# Shaping an antibody Fv against pyocin activator protein PrtN

The target was the pyocin activator protein PrtN from Pseudomonadota: MKTEFVLLACYEKPLIPLETFCTDIMGIKLQTARNRIAAGTFPVPLTRTGSSPMVHISDAAKYIDQQRESAA

The starting binder was an antibody Fv: VH: QVQLQQSGPRLVRPSQTLSLTCAISGDSISSSSSAHSWIRQSPSRGLEWLGRTNLYGGGSNYYAVSVKSRITVNPDTSRNQFTLQLNSVTPEDTALYYCARYTYDDEDDDVRFYWGQGTLVTVSS VL: QSALTQPASVSGSPGQSITISCTGTSSDVGDISYVSWYQQHPDKAPKVLLYDVSQRPSGVSSRFSGSKSGNTASLTISGLQAEDQADYHCSSNDKNNRQVFGGGTKLTVL

Folding the sequences together gives this model.
């Protein structure tokens, strides 16, 4: 919830490109994301607008919150 | 050496629930680097993905639209296995059922794929 | 929806190169394509040959290669051998991260 508002302030749109999500939020290369998609372990849903894969801000925020909460 | 061993009934009556089990040896089902799926194969429809379970992110499950209302895929971490439950089966559910485990290890940059031996399930009176 | 179209059969002689196609809608074989290729011998589970269009898992021969152009992915088998006789399936993800398979191609080695 709070995380979602921070992300909207940074990106100013509800969808961000997969590559941007990878570099800015996950800290991984795009090919690493492609490998996780092939294995079925990519952690957020993907949306497509035309041929471009996108991540919804709400799902990006959930990913961030889950990473904070799994500190065990 | 990772291996997947399937078990379950070979004959199920119409309207009953089909339950299959896939036991994993050589690695933990709990790995956040892995996903576990059920796929079936029939002469009329070929290979058909049914669903997938991932344990990370609170246990995300994905199901094929064609079976979404009848299917559950459950991990069992204590027994290192995962199951398929398909409710209200009909003869059209007769198929060879496979379990599969796909893994990706960031450290090795290696994608690996494991399949069970297959279980032929007949749905008939 | 049925998403991926493969030829029902192809044939070739030992030593030749052959290509198997997999054609879909843009939502099934997109720009970041996740097309995978599977080999299946009779009475055996499928084996992954390629993922992410052209990536080979460890242990897969370099005789197997993949490419994509537009809405068509291709599997090429060079130096065809008798043991390559099998069914070949393509697969990709739909726009909701659900896996889909093509109808399969029977390769006969003559």

Residues are numbered sequentially along each chain, and binder residues are marked heavy or light. All structures were computer models, and the effects on binding were predicted from them rather than measured.

## The site

The Fv sat on a target helix running from Gln31 to Ala39 and on the loop that follows it. In CDR-H3, heavy Tyr104 lay against target Thr32, Asn35 and Arg36, and heavy Tyr102 against target Ala39. Heavy Asp109 and Val111 met target Asn35, while heavy Asp106 paired with target Arg36. Heavy Ala35, Arg52 and Asn54 gathered around target Gly40, and heavy Tyr56 covered target Pro43. Light Tyr34, Tyr51 and Asp52 also faced the helix, touching target Ile37, Ala38 and Arg34, respectively.

## The helix contacts and the light-chain rim

With heavy Y102A and light I32F, the binder was expected to bind about as tightly as the starting design. Alanine still touched target Ala39, and heavy Val111 now reached that residue too, which may have made up for the missing ring. Light position 32 made no lasting contact as either isoleucine or phenylalanine. Neither swap was kept.

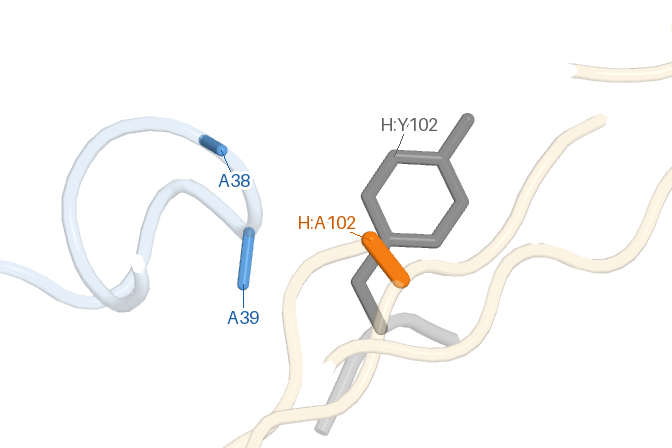
Heavy Y102A beside target Ala38 and Ala39, with the old side chain gray, the new one orange and target residues blue. Only one of the repeated predictions is pictured each time, with dashes for its possible hydrogen bonds; the discussion ignores those that don't recur across predictions.

The next candidate carried light D52W, and its predicted affinity decreased. The aspartate had formed a hydrogen bond to target Gln31 and a salt bridge with target Arg34. Tryptophan offers no negative charge, a loss this version of the interface may have been unable to absorb. The candidate could not be placed reliably on the target and was dropped.

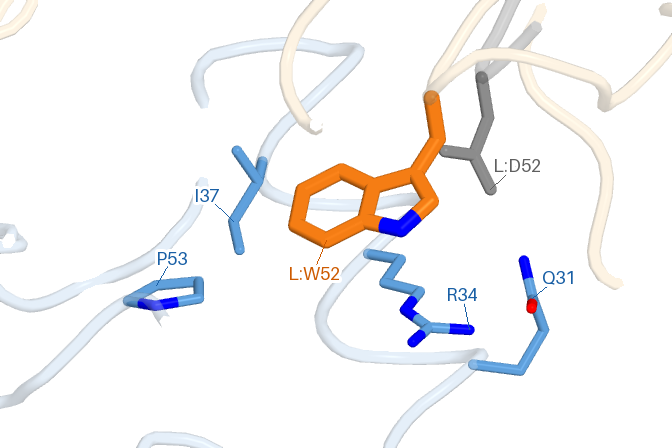
Light D52W with target Gln31, Arg34, Ile37 and Pro53.

Following light I32M and light N97D, the complex showed essentially unchanged binding in the prediction. Methionine, like isoleucine, found no steady partner. Light Asn97 had only grazed target Val44, Pro45 and Leu46, whereas aspartate formed a salt bridge with target Arg48. The binder also shifted: heavy Asp109 gained hydrogen bonds to target Thr32 and Asn35, but heavy Tyr56 left target Pro43 and heavy Asp106 lost target Arg36. Gains and losses may have cancelled, and the swaps were set aside.

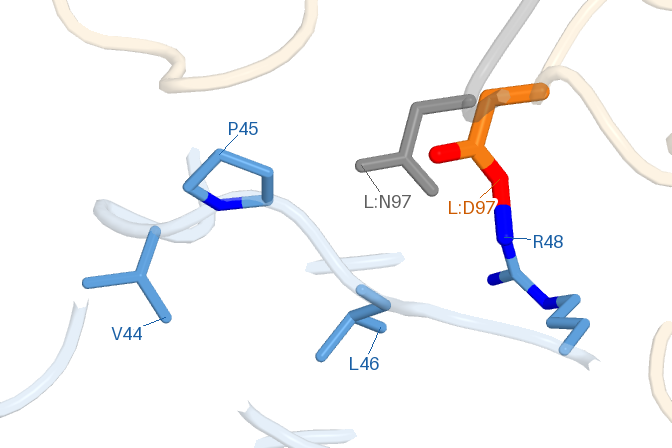
Light N97D with target Val44, Pro45, Leu46 and Arg48.

With light G30L, the binder was expected to hold about as tightly as before. Glycine had only brushed target Arg48, and in a shifted pose the leucine formed a backbone hydrogen bond with it. That added bond brought no clear predicted benefit, so the starting design remained the best so far.

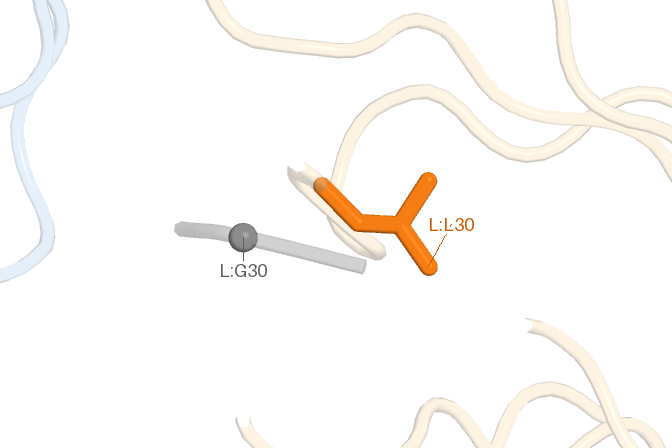
Light G30L, with the old binder laid onto the new pose.

## Around target Gly40 and along the helix

For the candidate bearing heavy R52Q, predicted affinity fell below that of the best design so far. The arginine had rested against target Gly40, where the absence of a side chain lets a partner approach the backbone. The shorter, neutral glutamine may have covered this surface less well, although no dependable pose was available to confirm it. Arginine stayed.

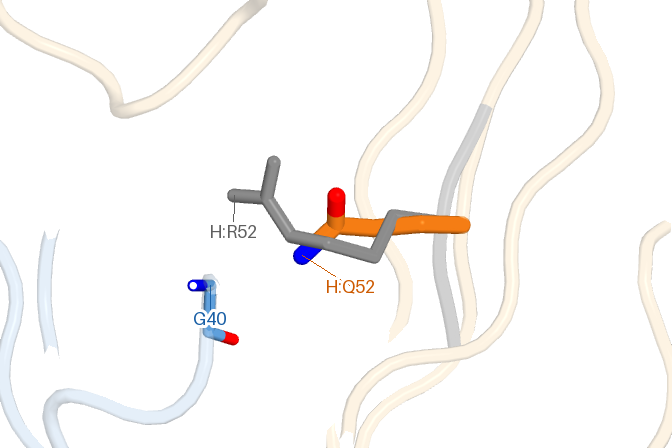
Heavy R52Q near target Gly40, with the candidate laid onto the earlier design's pose.

Following light Y51W, the complex showed impaired predicted binding. This framework tyrosine had lain against the small methyl group of target Ala38. A larger indole may have fitted poorly so close to the helix, but the new arrangement was uncertain. The swap was discarded.

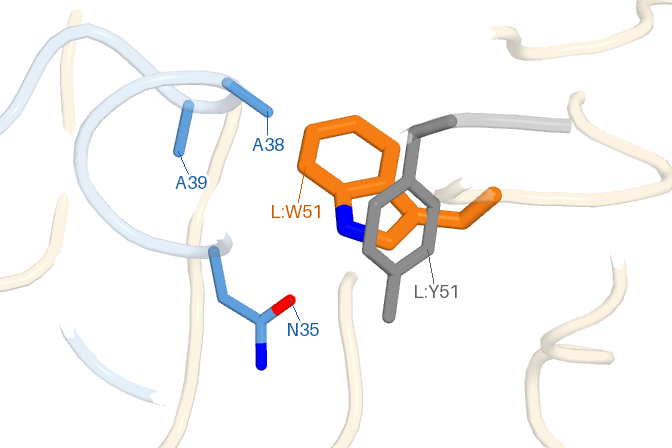
Light Y51W with target Asn35, Ala38 and Ala39.

With heavy D109T and light D52H, the binder was expected to bind less tightly. Heavy Asp109 had hydrogen-bonded to target Asn35, and light Asp52 had engaged target Gln31 and Arg34. Removing both carboxylates plausibly disturbed this polar network. The model gave no trustworthy pose, neither swap could be blamed alone, and both were dropped.

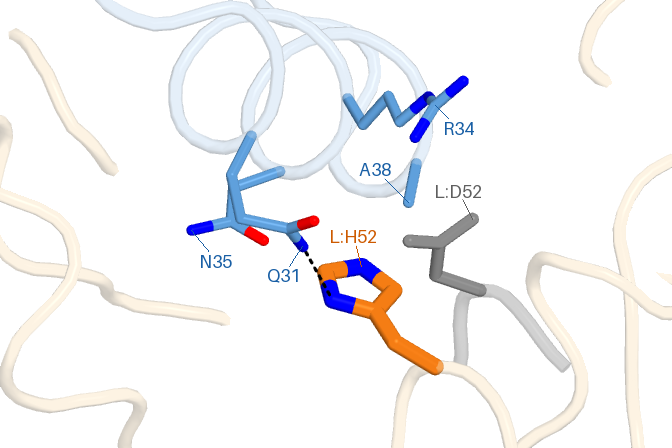
Light D52H with target Gln31, Arg34, Asn35 and Ala38.

Another candidate combined heavy Y102D and heavy Y104Q, and computed affinity decreased. The two rings had covered target Ala39 and target Thr32, Asn35 and Arg36, respectively. Smaller polar groups probably could not supply such a broad packing surface, though their positions were unresolved and their separate effects unknown. Both tyrosines were retained.

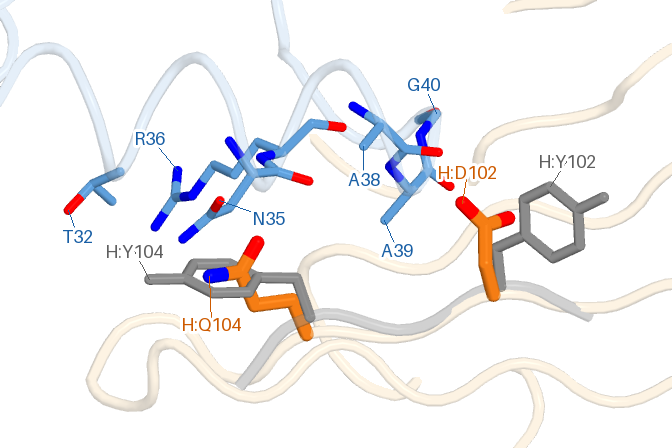
Heavy Y102D and Y104Q near target Thr32, Asn35, Arg36 and Ala39, with the candidate laid onto the earlier design's pose.

Following light D52P, modelled binding was impaired. Proline could not reproduce the aspartate's hydrogen bond to target Gln31 or its salt bridge with target Arg34, and it may also have strained the CDR-L2 backbone. No reliable pose emerged, and the swap was rejected.

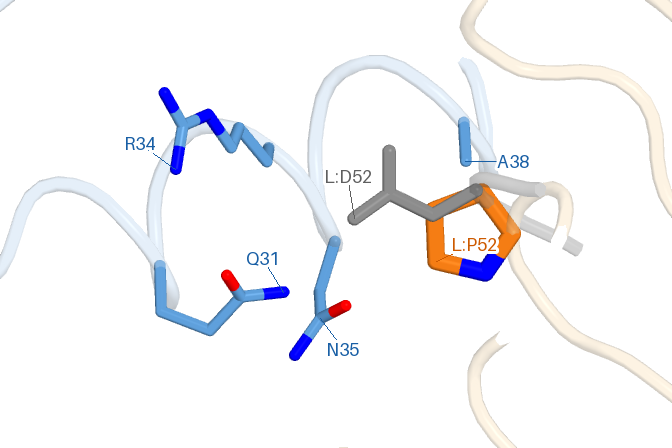
Light D52P with target Gln31, Arg34, Asn35 and Ala38.

With heavy Y56L and heavy Y104K, the binder was expected to bind more weakly. One swap took a ring off target Pro43, and the other took a ring off the helix while introducing a positive charge near target Arg36. Lost packing or repulsion could have been responsible, but the pose was too uncertain to tell. The starting design still stood.

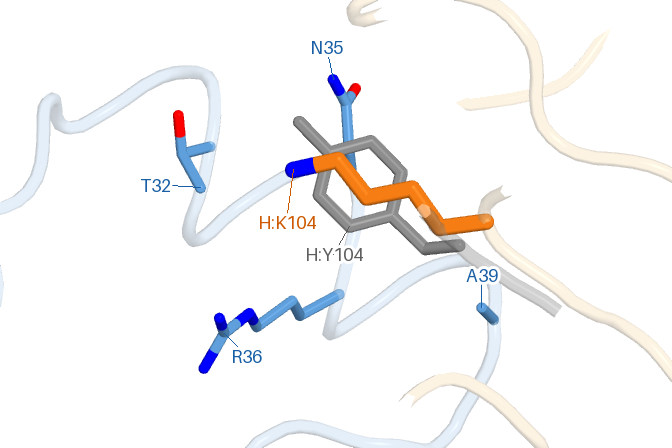
Heavy Y104K near target Thr32, Asn35, Arg36 and Ala39, with the candidate laid onto the earlier design's pose.

## CDR-L1 and the target loop

The candidate with light S33V had higher predicted affinity than the best design so far. Serine had scarcely reached target Arg34, whereas valine packed against target Arg48, and light Asp31 gained a hydrogen bond to the backbone of target Ser51. An arginine has a hydrocarbon stem as well as a charged tip, so a compact nonpolar neighbor plausibly suited it. The swap was carried forward.

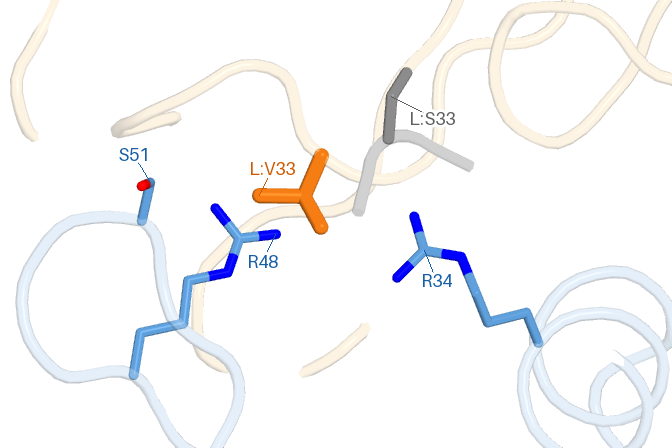
Light S33V with target Arg34, Arg48 and Ser51.

Following light G30R, the complex showed about the same predicted binding. Neither glycine nor arginine held a steady contact. Light Asp28 gained a backbone hydrogen bond to target Arg48 while light Asp31 lost its bond to target Ser51, apparently an even exchange. This candidate was not adopted.

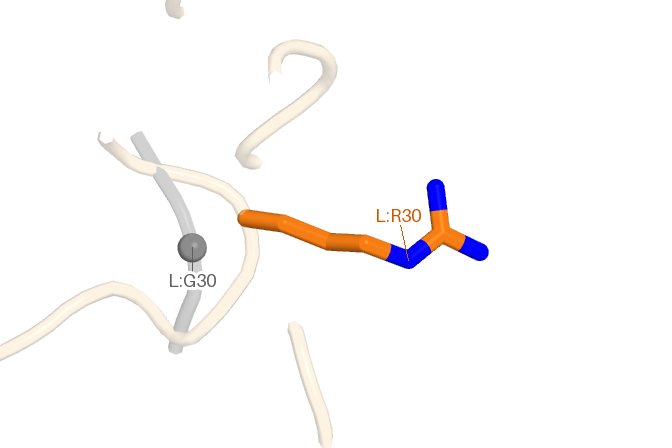
Close-up of light G30R.

With light Y34D, the binder was expected to bind more tightly. The tyrosine had leaned on target Arg34 and Ile37, but aspartate formed a salt bridge with target Arg48. Light Asn93 now packed against that arginine and light Asn97 hydrogen-bonded to it, although light Val33 lost contact with it and light Asp31 lost its bond to target Ser51. Surrounding the arginine with a countercharge and polar partners seemed to outweigh the losses. The swap joined light S33V in the best design so far.

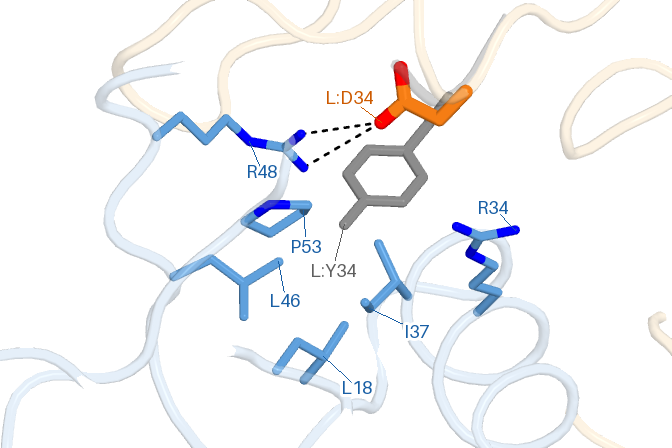
Light Y34D with target Arg34, Ile37, Leu46 and Arg48.

## The edges of the site

A candidate then paired heavy G57E with light V33Y, and predicted affinity decreased. Heavy position 57 stayed marginal, skimming target Gln66 as glycine and target Phe42 and Pro43 as glutamate. Light Val33 had by now settled against target Ser51, and tyrosine extended that contact to target Ser52 and Pro53. However, light Asn93 left target Arg48, and backbone hydrogen bonds were lost between heavy Asp109 and target Asn35 and between light Asn97 and target Leu46. Added bulk at either edge may have unseated these contacts. Neither swap was kept.

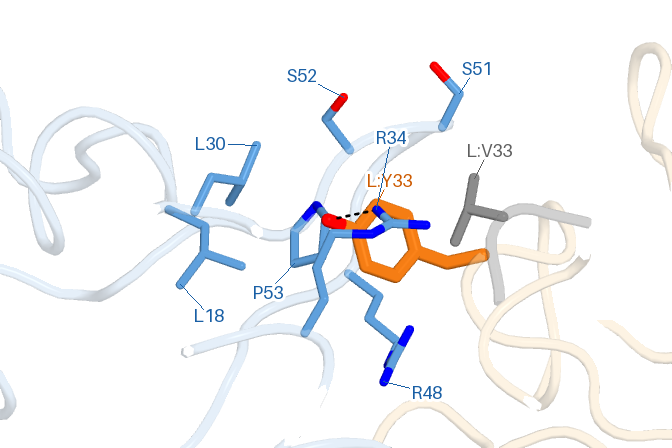
Light V33Y with target Arg48, Ser51, Ser52 and Pro53.

Following heavy S33L and heavy G57P, the complex showed improved predicted binding. Serine had grazed target Thr41, and leucine only grazed target Arg36 and Thr41. Proline gave up glycine's faint touch on target Gln66 and made no steady contact. These contacts did not explain the gain. Proline might have stiffened CDR-H2, or leucine added some nonpolar cover, but neither was tested alone. Both were carried forward.

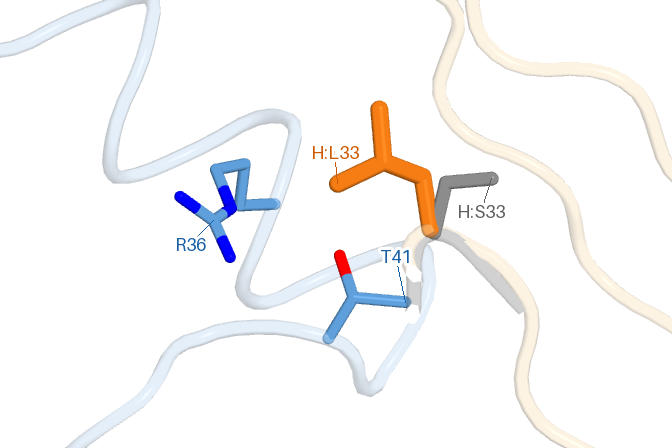
Heavy S33L with target Arg36 and Thr41.

With heavy N54T, the binder was expected to bind about as tightly as the best design so far. Asparagine had hydrogen-bonded to the backbone of target Gly40, which the shorter threonine hardly reached. That bond therefore seemed to contribute little, though the asparagine was left in place.

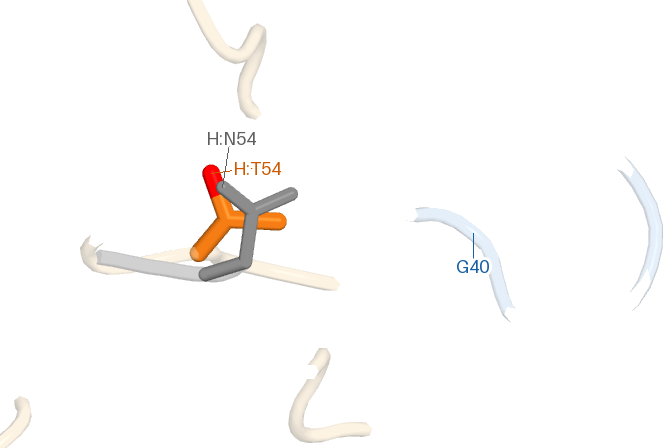
Heavy N54T beside target Gly40.

## The light-chain face of the helix

For the candidate combining light G30R and light D52W, predicted affinity increased, and both swaps were kept. Light position 30 still made no steady contact. Tryptophan exchanged the aspartate's hydrogen bond to target Gln31 and salt bridge with target Arg34 for packing against target Arg34 and Ile37. Light Tyr51 gained a hydrogen bond to target Asn35 and light Asp94 a backbone hydrogen bond to target Arg48, while light Asp31 came away from target Ser51.

Alone in earlier designs, light G30R had been neutral and light D52W unfavorable, so the gain appeared to depend on their pairing or on the intervening swaps. One possibility was that light Y34D had vacated the surface of target Arg34 and Ile37, leaving room for a ring from another position.

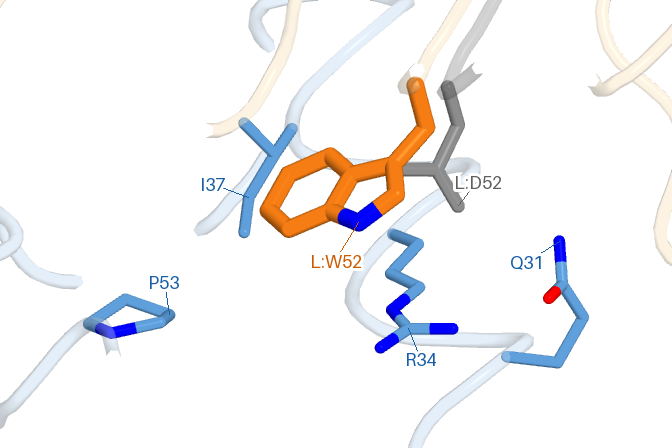
Light D52W with target Gln31, Arg34, Ile37 and Pro53.

Following light Y51H, the complex showed severely impaired predicted binding. The tyrosine had packed against target Asn35 and Ala38 and hydrogen-bonded to the former. The smaller histidine probably could not do both jobs, although no reliable pose was obtained. Since tryptophan had also fared worse, the position seemed to favor tyrosine's particular shape and reach. Tyrosine was retained.

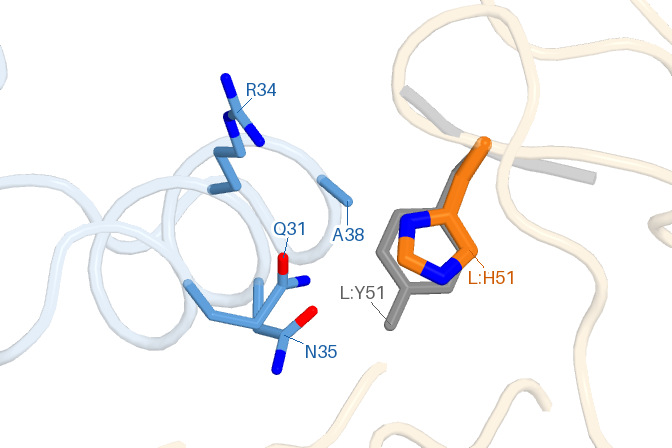
Light Y51H with target Gln31, Arg34, Asn35 and Ala38.

## The whole interface

The best design overall had this sequence: VH: QVQLQQSGPRLVRPSQTLSLTCAISGDSISSSLSAHSWIRQSPSRGLEWLGRTNLYPGGSNYYAVSVKSRITVNPDTSRNQFTLQLNSVTPEDTALYYCARYTYDDEDDDVRFYWGQGTLVTVSS VL: QSALTQPASVSGSPGQSITISCTGTSSDVRDIVDVSWYQQHPDKAPKVLLYWVSQRPSGVSSRFSGSKSGNTASLTISGLQAEDQADYHCSSNDKNNRQVFGGGTKLTVL

It carried heavy S33L and G57P together with light G30R, S33V, Y34D and D52W. Its interface was modelled with confidence, and it was predicted to bind far better than the starting design.

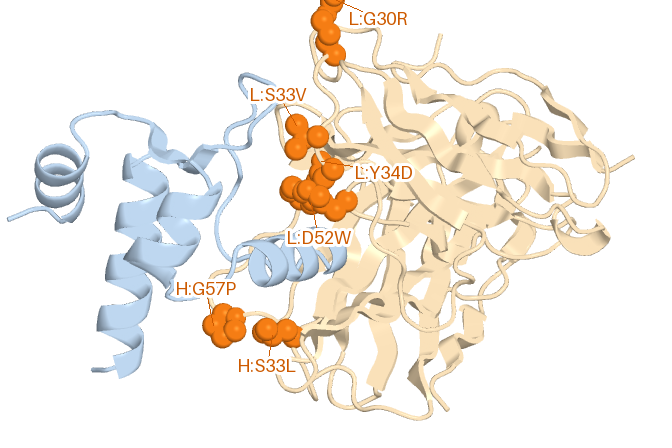
The final complex, with the target pale blue, the binder pale orange and the side chains that differ from the start as orange spheres.

Along the PrtN helix, the predictions favored aromatic cover supported by hydrogen bonds. Light Tyr51 lay on target Asn35 and Ala38, light Trp52 on target Arg34 and Ile37, and heavy Tyr104 on target Asn35 and Arg36, while heavy Asp109 bonded to target Thr32 and Asn35. Just past the helix, the long heavy Arg52 covered target Gly40, heavy Leu33 met target Thr41, and heavy Tyr56 spanned target Arg36 and Pro43.

Farther along the loop, the predictions favored an acid at light position 34 for target Arg48, supported by light Asn93, Asp94 and Asn97, and a compact nonpolar residue at light position 33 against target Ser51 and Pro53. Swaps at light positions 30 and 32 showed no benefit of their own, and heavy N54T and the pair containing heavy Y102A were tolerated.

The predictions argued against histidine or tryptophan at light position 51, glutamine at heavy position 52, paired swaps that stripped two heavy-chain tyrosines, and heavy Glu57 combined with light Tyr33. At light position 52, giving up the aspartate was favored only for tryptophan, and only in the company of light Arg30 and the other retained swaps.